# Reading a minibinder's interface with a DUF1579 protein

We start with a helical minibinder of 67 residues, which lies across strands and loops of its target, a DUF1579 domain-containing protein from Streptosporangiales.

The target sequence: MGGGVSSEVARLAFFAGAWEGHGKFLDTGIAQPVLRVEGAFRHRGHWLEQRFSWIEQGEGLDVLEATRLWGYDAAERRFVSEWFDSRGRRATVTSPGWTGDRLVAEAVILDGGHRVQARETFVRVGDDEWRHLAEADTGQGWTLIEEQTLRRVG

The starting binder: EEEIAREALRLARRLERLRGNPRSPEFKAAFKRLSRIFFDHGFFLIFRNPDMARAARITKEIVDEMQ

Nothing here has been made or assayed, so every structure and binding outcome is a computed prediction.

On the binder's second helix, Phe38 rests on target Thr28 and Ile30, Phe39 nestles among target Phe25, Pro33, Trp54, Val63 and Leu64, and Asp40 pairs with target Arg87. Binder Phe43, Phe44 and Phe47 cover a stretch that includes target Ile109, Val116 and Ile145. The fourth helix runs along the target loop from Thr28 to Ile30. Each variant mutates the running best, initially this design.

## Glutamate in place of Phe47

We try glutamate in place of Phe47, and predicted binding holds steady. The ring on the third helix covers target Ala136, Thr138 and Ile145, while glutamate keeps only Thr138. That nonpolar contact seems dispensable here, and the starting design stays.

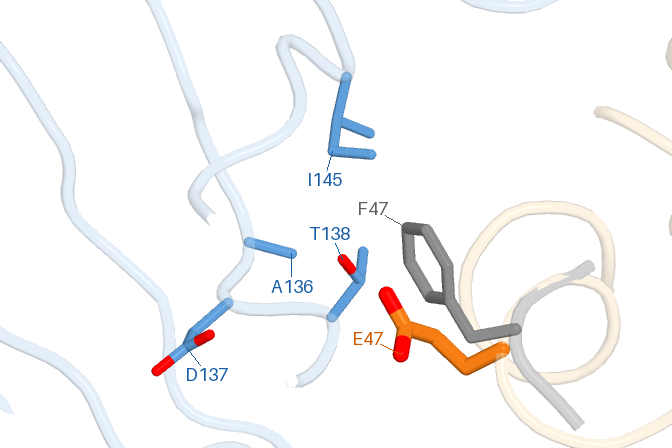
Glutamate in place of Phe47 near target Ala136, Thr138 and Ile145, with the old side chain gray, the new one orange and target residues blue. Only one of the repeated predictions is pictured each time, with dashes for its possible hydrogen bonds; the text follows the consensus of the predictions, so the two can differ.

## Glutamine in place of Phe38

For glutamine in place of Phe38, the predicted effect is favorable. Phenylalanine offers only packing, whereas the amide hydrogen-bonds to target Asp27 and Thr28, and the side chain trades target Ile30 for Phe25. Binder Phe31 picks up Ile30, and binder His41 bonds to target Arg87. Satisfying the loop's polar groups plausibly helps, and this becomes the running best.

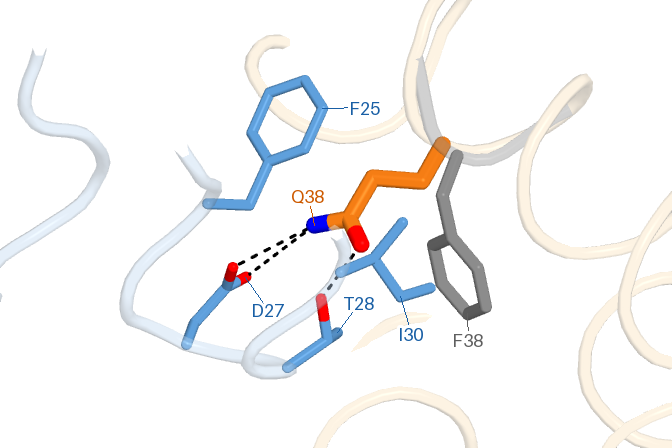
Glutamine in place of Phe38, beside target Phe25, Asp27, Thr28 and Ile30.

## Isoleucine in place of Thr59

With isoleucine in place of Thr59, the modeled binder appears to match the running best. Both branched side chains lie against target Thr28 and Ile30 from the fourth helix, so the greasier one finds no new partner. Threonine stays.

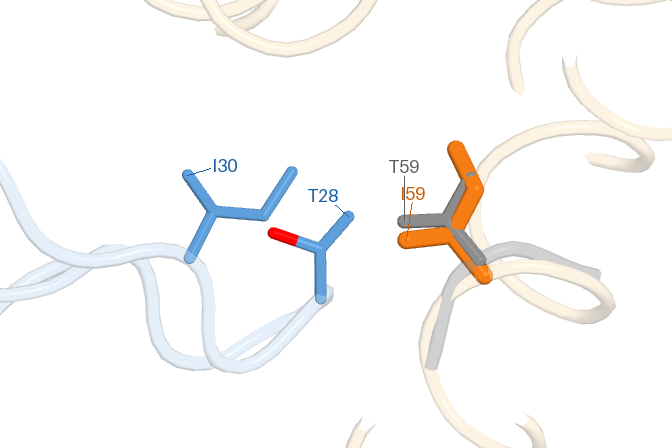
Isoleucine in place of Thr59, with target Thr28 and Ile30.

## Phenylalanine in place of Arg48

Next we model phenylalanine in place of Arg48, which appears to leave binding unaffected. The ring keeps arginine's contact with target His114 and adds Val116, but binder Gln38 loses its bond to target Thr28. These shifts may cancel, and we keep arginine.

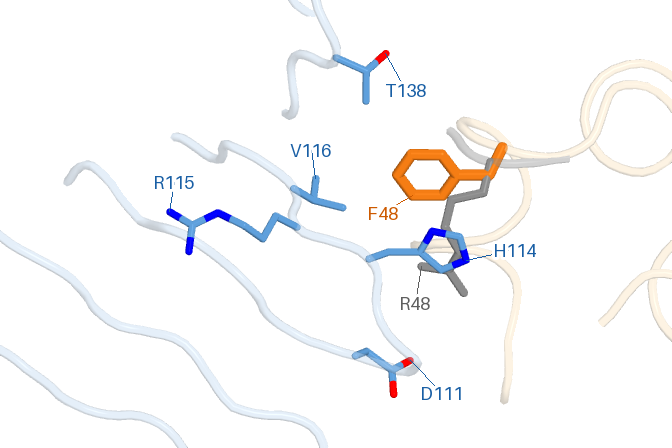
Phenylalanine in place of Arg48, near target His114 and Val116.

## Tyrosine in place of Ile46

Tyrosine in place of Ile46 stands level with the running best in the prediction. Isoleucine only grazes target Asp27, and tyrosine finds no lasting partner. This third-helix position seems peripheral, and it remains isoleucine.

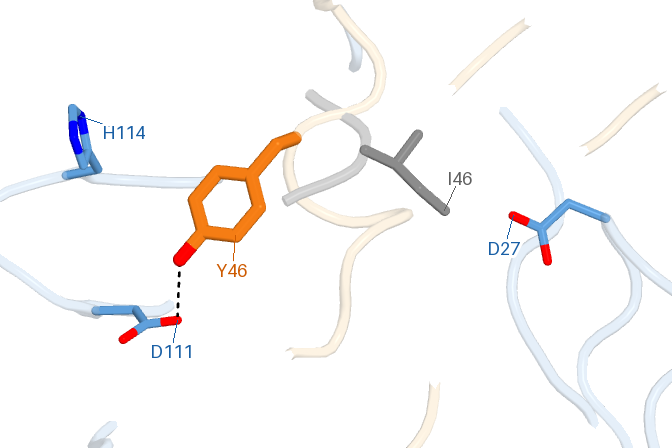
Tyrosine in place of Ile46, with target Asp27, Asp111 and His114.

## Histidine in place of Lys32, tyrosine in place of His41

For histidine in place of Lys32 with tyrosine in place of His41, the computed verdict is a loss. On the second helix, lysine lies against target Glu59 and the original histidine bonds to target Arg87. Their replacements merely brush target Glu56 and Arg89. Losing either polar partner could matter, and we drop both mutations.

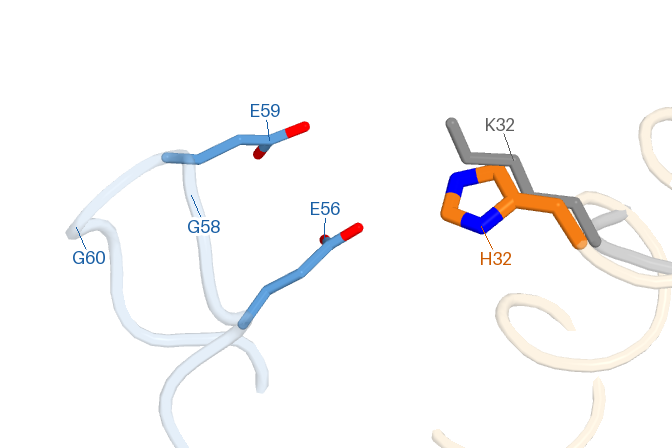
Histidine in place of Lys32, near target Glu56 and Glu59.

## Phenylalanine in place of Gln38, proline in place of Phe43

We try phenylalanine in place of Gln38 with proline in place of Phe43, and modeled binding stays about the same. Position 38 gives up its hydrogen bonds, while proline, in the binder's loop, leaves target Ile109, Ala136 and Ile145 for Phe25. Proline may offset the loss of glutamine, though the contacts don't establish that. The running best stands.

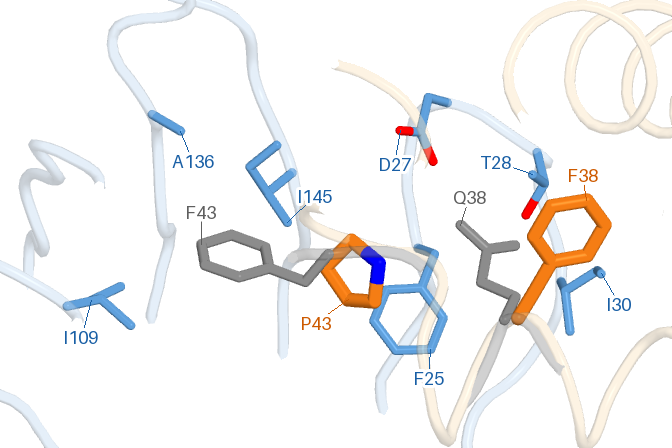
Phenylalanine in place of Gln38 and proline in place of Phe43, with target Phe25, Asp27, Thr28 and Ile109.

## Isoleucine in place of Ser35, aspartate in place of Phe44

For isoleucine in place of Ser35 with aspartate in place of Phe44, the predicted effect is strongly unfavorable. Serine touches target Ile30, and phenylalanine lies on target Arg89, Ile109 and Asp111. The variant has no reliable placement to inspect. Aspartate could be repelled by Asp111, or isoleucine could crowd Ile30. Neither is kept.

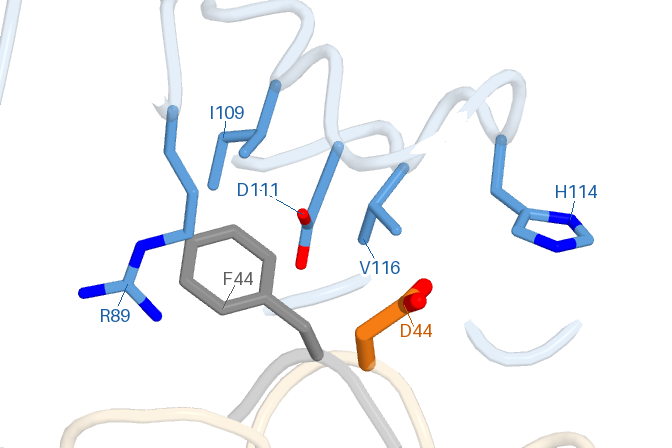
Aspartate in place of Phe44, with target Arg89, Ile109 and Asp111.

## Proline in place of Phe44

With proline in place of Phe44, the binder is expected to underperform the running best. The small ring, early in the third helix, touches target Asp111 and Val116 but gives up Arg89 and Ile109. Binder Gln38 also loses its bond to target Thr28. In this setting, apparently, nothing makes up for those contacts, so phenylalanine stays.

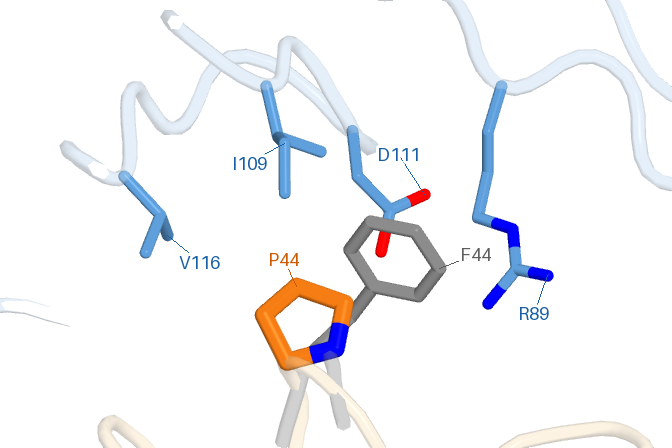
Proline in place of Phe44, among target Arg89, Ile109, Asp111 and Val116.

## Asparagine in place of Phe31, methionine in place of Lys60

Here we model asparagine in place of Phe31 with methionine in place of Lys60, which appears to impair binding severely. Phenylalanine covers target Ile30, and lysine lies along target Asp27 and Thr28. The variant cannot be positioned with confidence. Losing nonpolar cover or a positive charge near Asp27 might be responsible, and we discard the pair.

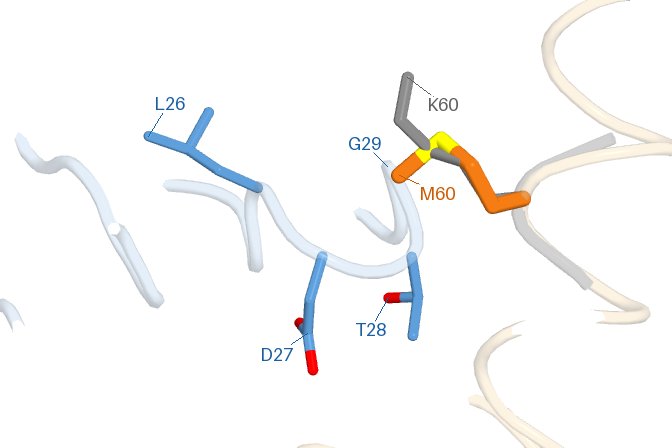
Methionine in place of Lys60, beside the target loop from Leu26 to Gly29.

## Methionine in place of Phe44

Methionine in place of Phe44 is predicted to equal the running best. It keeps target Ile109 and Asp111 and exchanges Arg89 for Val116. A flexible nonpolar chain can apparently stand in for the ring, but the running best is unchanged.

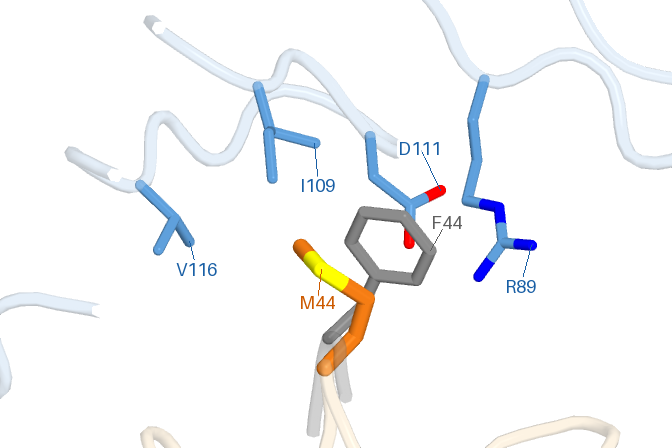
Methionine in place of Phe44, near target Ile109, Asp111 and Val116.

## Proline in place of Phe44, tryptophan in place of Met52

For proline in place of Phe44 with tryptophan in place of Met52, the computed verdict is a large gain. Methionine, on the fourth helix, has no stable partner. Tryptophan leans on target Thr28 and hydrogen-bonds to target Asp27, a natural match for its indole NH. Proline touches just target Val116, while binder Leu45, Arg48 and Ala56 reach target His114, Thr138 and Asp27, respectively.

Remember that proline alone fares worse. Tryptophan is the only difference from that variant, so it accounts for the turnaround, though we don't know how it would do alongside Phe44. Both mutations enter the running best.

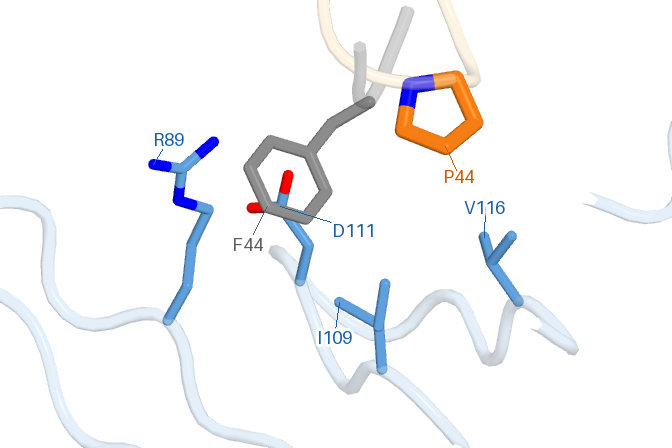
Proline in place of Phe44, with target Arg89, Ile109, Asp111 and Val116.

## Phenylalanine in place of Gln38, methionine in place of Trp52

We try phenylalanine in place of Gln38 with methionine in place of Trp52, and predicted binding drops sharply. Both positions lose their hydrogen bonds to target Asp27. Phenylalanine settles on target Thr28 and Ile30, and methionine disengages. This suggests the loop's polar partners matter, without telling us each one's share. We keep glutamine and tryptophan.

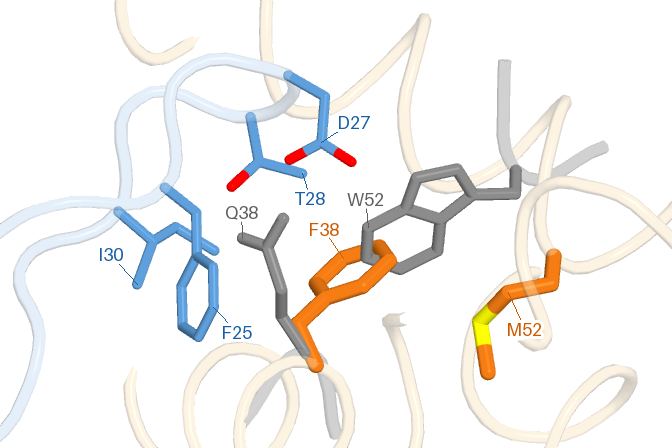
Phenylalanine in place of Gln38 and methionine in place of Trp52, with target Phe25, Asp27, Thr28 and Ile30.

## Methionine in place of Phe39

For methionine in place of Phe39, the predicted effect is neutral. It occupies the same patch of target Phe25, Pro33, Trp54 and Leu64, and adds target Val63. Nonpolar bulk seems sufficient here, even without an aromatic ring. Phenylalanine remains.

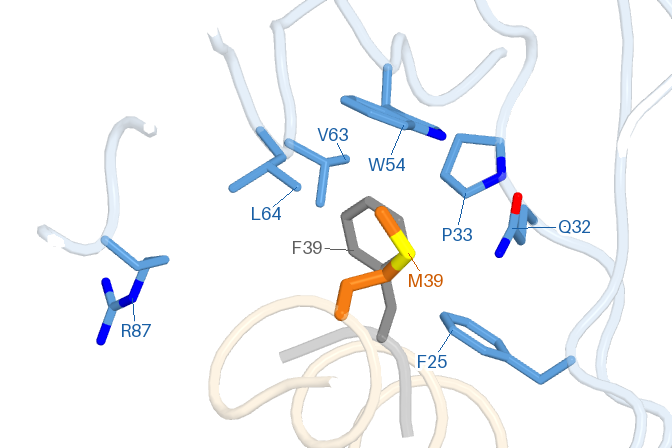
Methionine in place of Phe39, among target Phe25, Pro33, Trp54, Val63 and Leu64.

## Glycine in place of Asp40

With glycine in place of Asp40, the modeled binder keeps pace with the running best. The salt bridge to target Arg87 disappears, and glycine only skims target Arg87 and Arg89. The charge pair may be worth little because water competes for both partners. We retain aspartate.

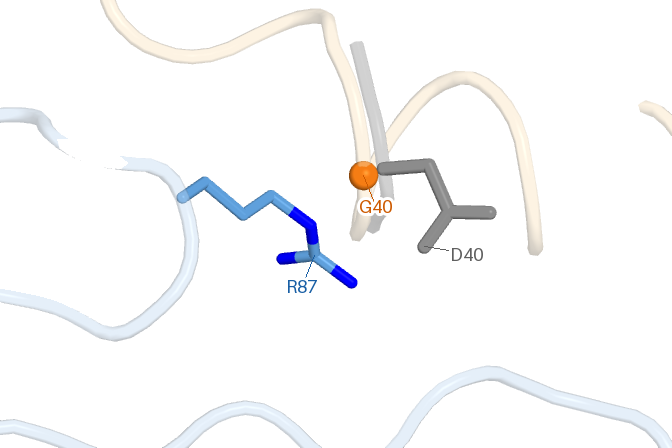
Glycine in place of Asp40, opposite target Arg87.

## Asparagine in place of His41, serine in place of Gly42

Now we model asparagine in place of His41 with serine in place of Gly42, and binding appears unaffected. In the running best, neither position at the end of the second helix engages the target. Asparagine stays free and serine reaches target Phe25, seemingly too small an addition to matter. Neither is adopted.

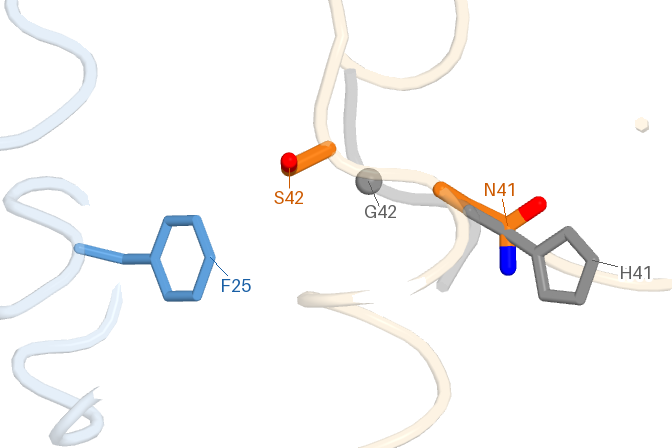
Asparagine in place of His41 and serine in place of Gly42, near target Phe25.

## Phenylalanine in place of Gln38, lysine in place of Pro44

Phenylalanine in place of Gln38 with lysine in place of Pro44 falls far below the running best in the prediction. Glutamine's hydrogen bonds vanish, and lysine leaves target Val116 and hardly reaches Asp111. Binder Trp52 and Ala56 also lose their hold on target Asp27. The pair may unsettle the whole loop interface, and we set it aside.

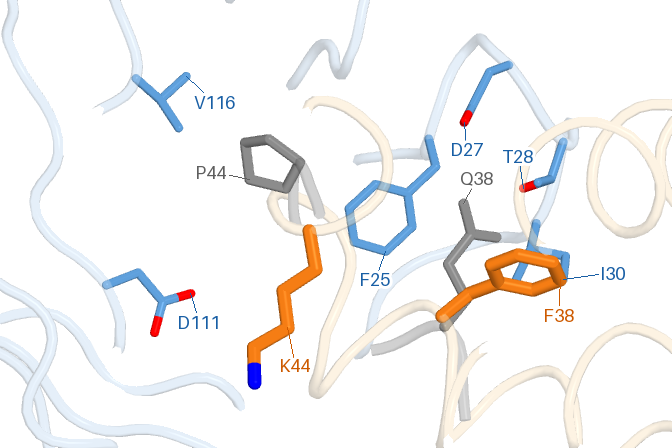
Phenylalanine in place of Gln38 and lysine in place of Pro44, with target Asp27, Thr28, Asp111 and Val116.

## Histidine in place of Ala56

For histidine in place of Ala56, the computed verdict is a large loss. Alanine sits against target Asp27. Histidine hydrogen-bonds to it and touches target Thr28, but binder Trp52, a turn away, loses its own bond to Asp27, and binder Leu45 leaves target His114. The bulkier side chain probably disrupts a better arrangement, so alanine stays.

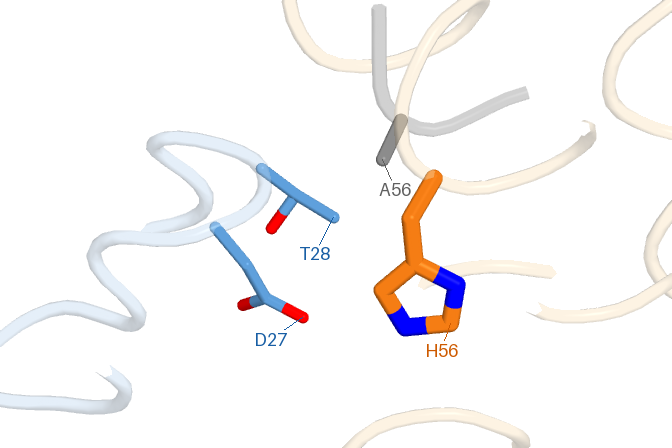
Histidine in place of Ala56, beside target Asp27 and Thr28.

## Isoleucine in place of Arg36, serine in place of Val63

We try isoleucine in place of Arg36 with serine in place of the binder's Val63, and modeled binding drops. Arginine reaches target Leu61, while isoleucine reaches nothing consistently. Serine keeps valine's contact with target Gly29 and bonds to the backbone of target Thr28, yet binder Ala56 leaves target Asp27. The new bond may not repay the lost packing, and neither mutation is kept.

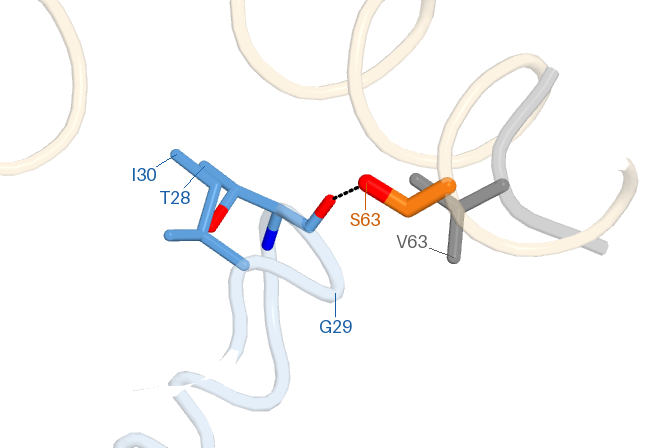
Serine in place of binder Val63, near target Thr28, Gly29 and Ile30.

## What this target wants from a binder

The best design overall carries Gln38, Pro44 and Trp52. It is predicted to bind far better than the start, with a confidently modeled interface.

Its sequence: EEEIAREALRLARRLERLRGNPRSPEFKAAFKRLSRIQFDHGFPLIFRNPDWARAARITKEIVDEMQ

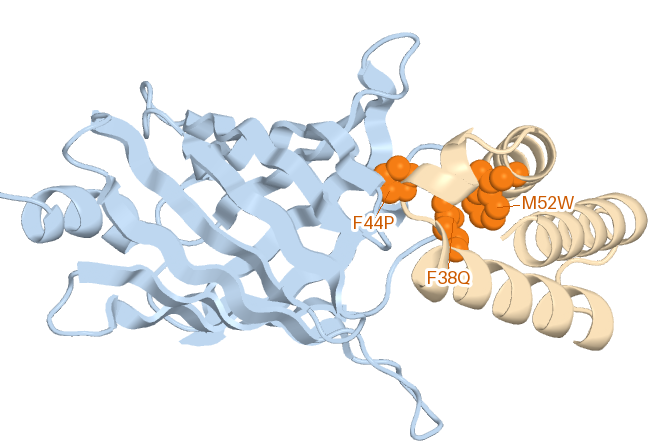
The whole final complex, with the target pale blue, the binder pale orange and side chains that differ from the start as orange spheres.

The predictions favor a binder that holds the target loop around Asp27 and Thr28 with hydrogen-bond donors that also pack well: glutamine at binder position 38 and tryptophan at 52, with a small alanine at 56 leaving room. Binder Phe31 and Lys60 flank that loop and are best kept, although they are only changed together.

On the target patch around Phe25 and Trp54, the predictions favor a sizable nonpolar side chain at binder position 39, either phenylalanine or methionine. Those two are also interchangeable at 44 in the Met52 design, while proline there is favored only in company with Trp52. Binder positions 40, 46, 47, 48 and 59 each tolerate the replacement tried.

The predictions argue against histidine at 56 and against removing Gln38 and Trp52 together. They also caution against charge at 44, though that evidence comes only from double mutations. Above all, they favor judging a new hydrogen bond by what happens to its neighbors.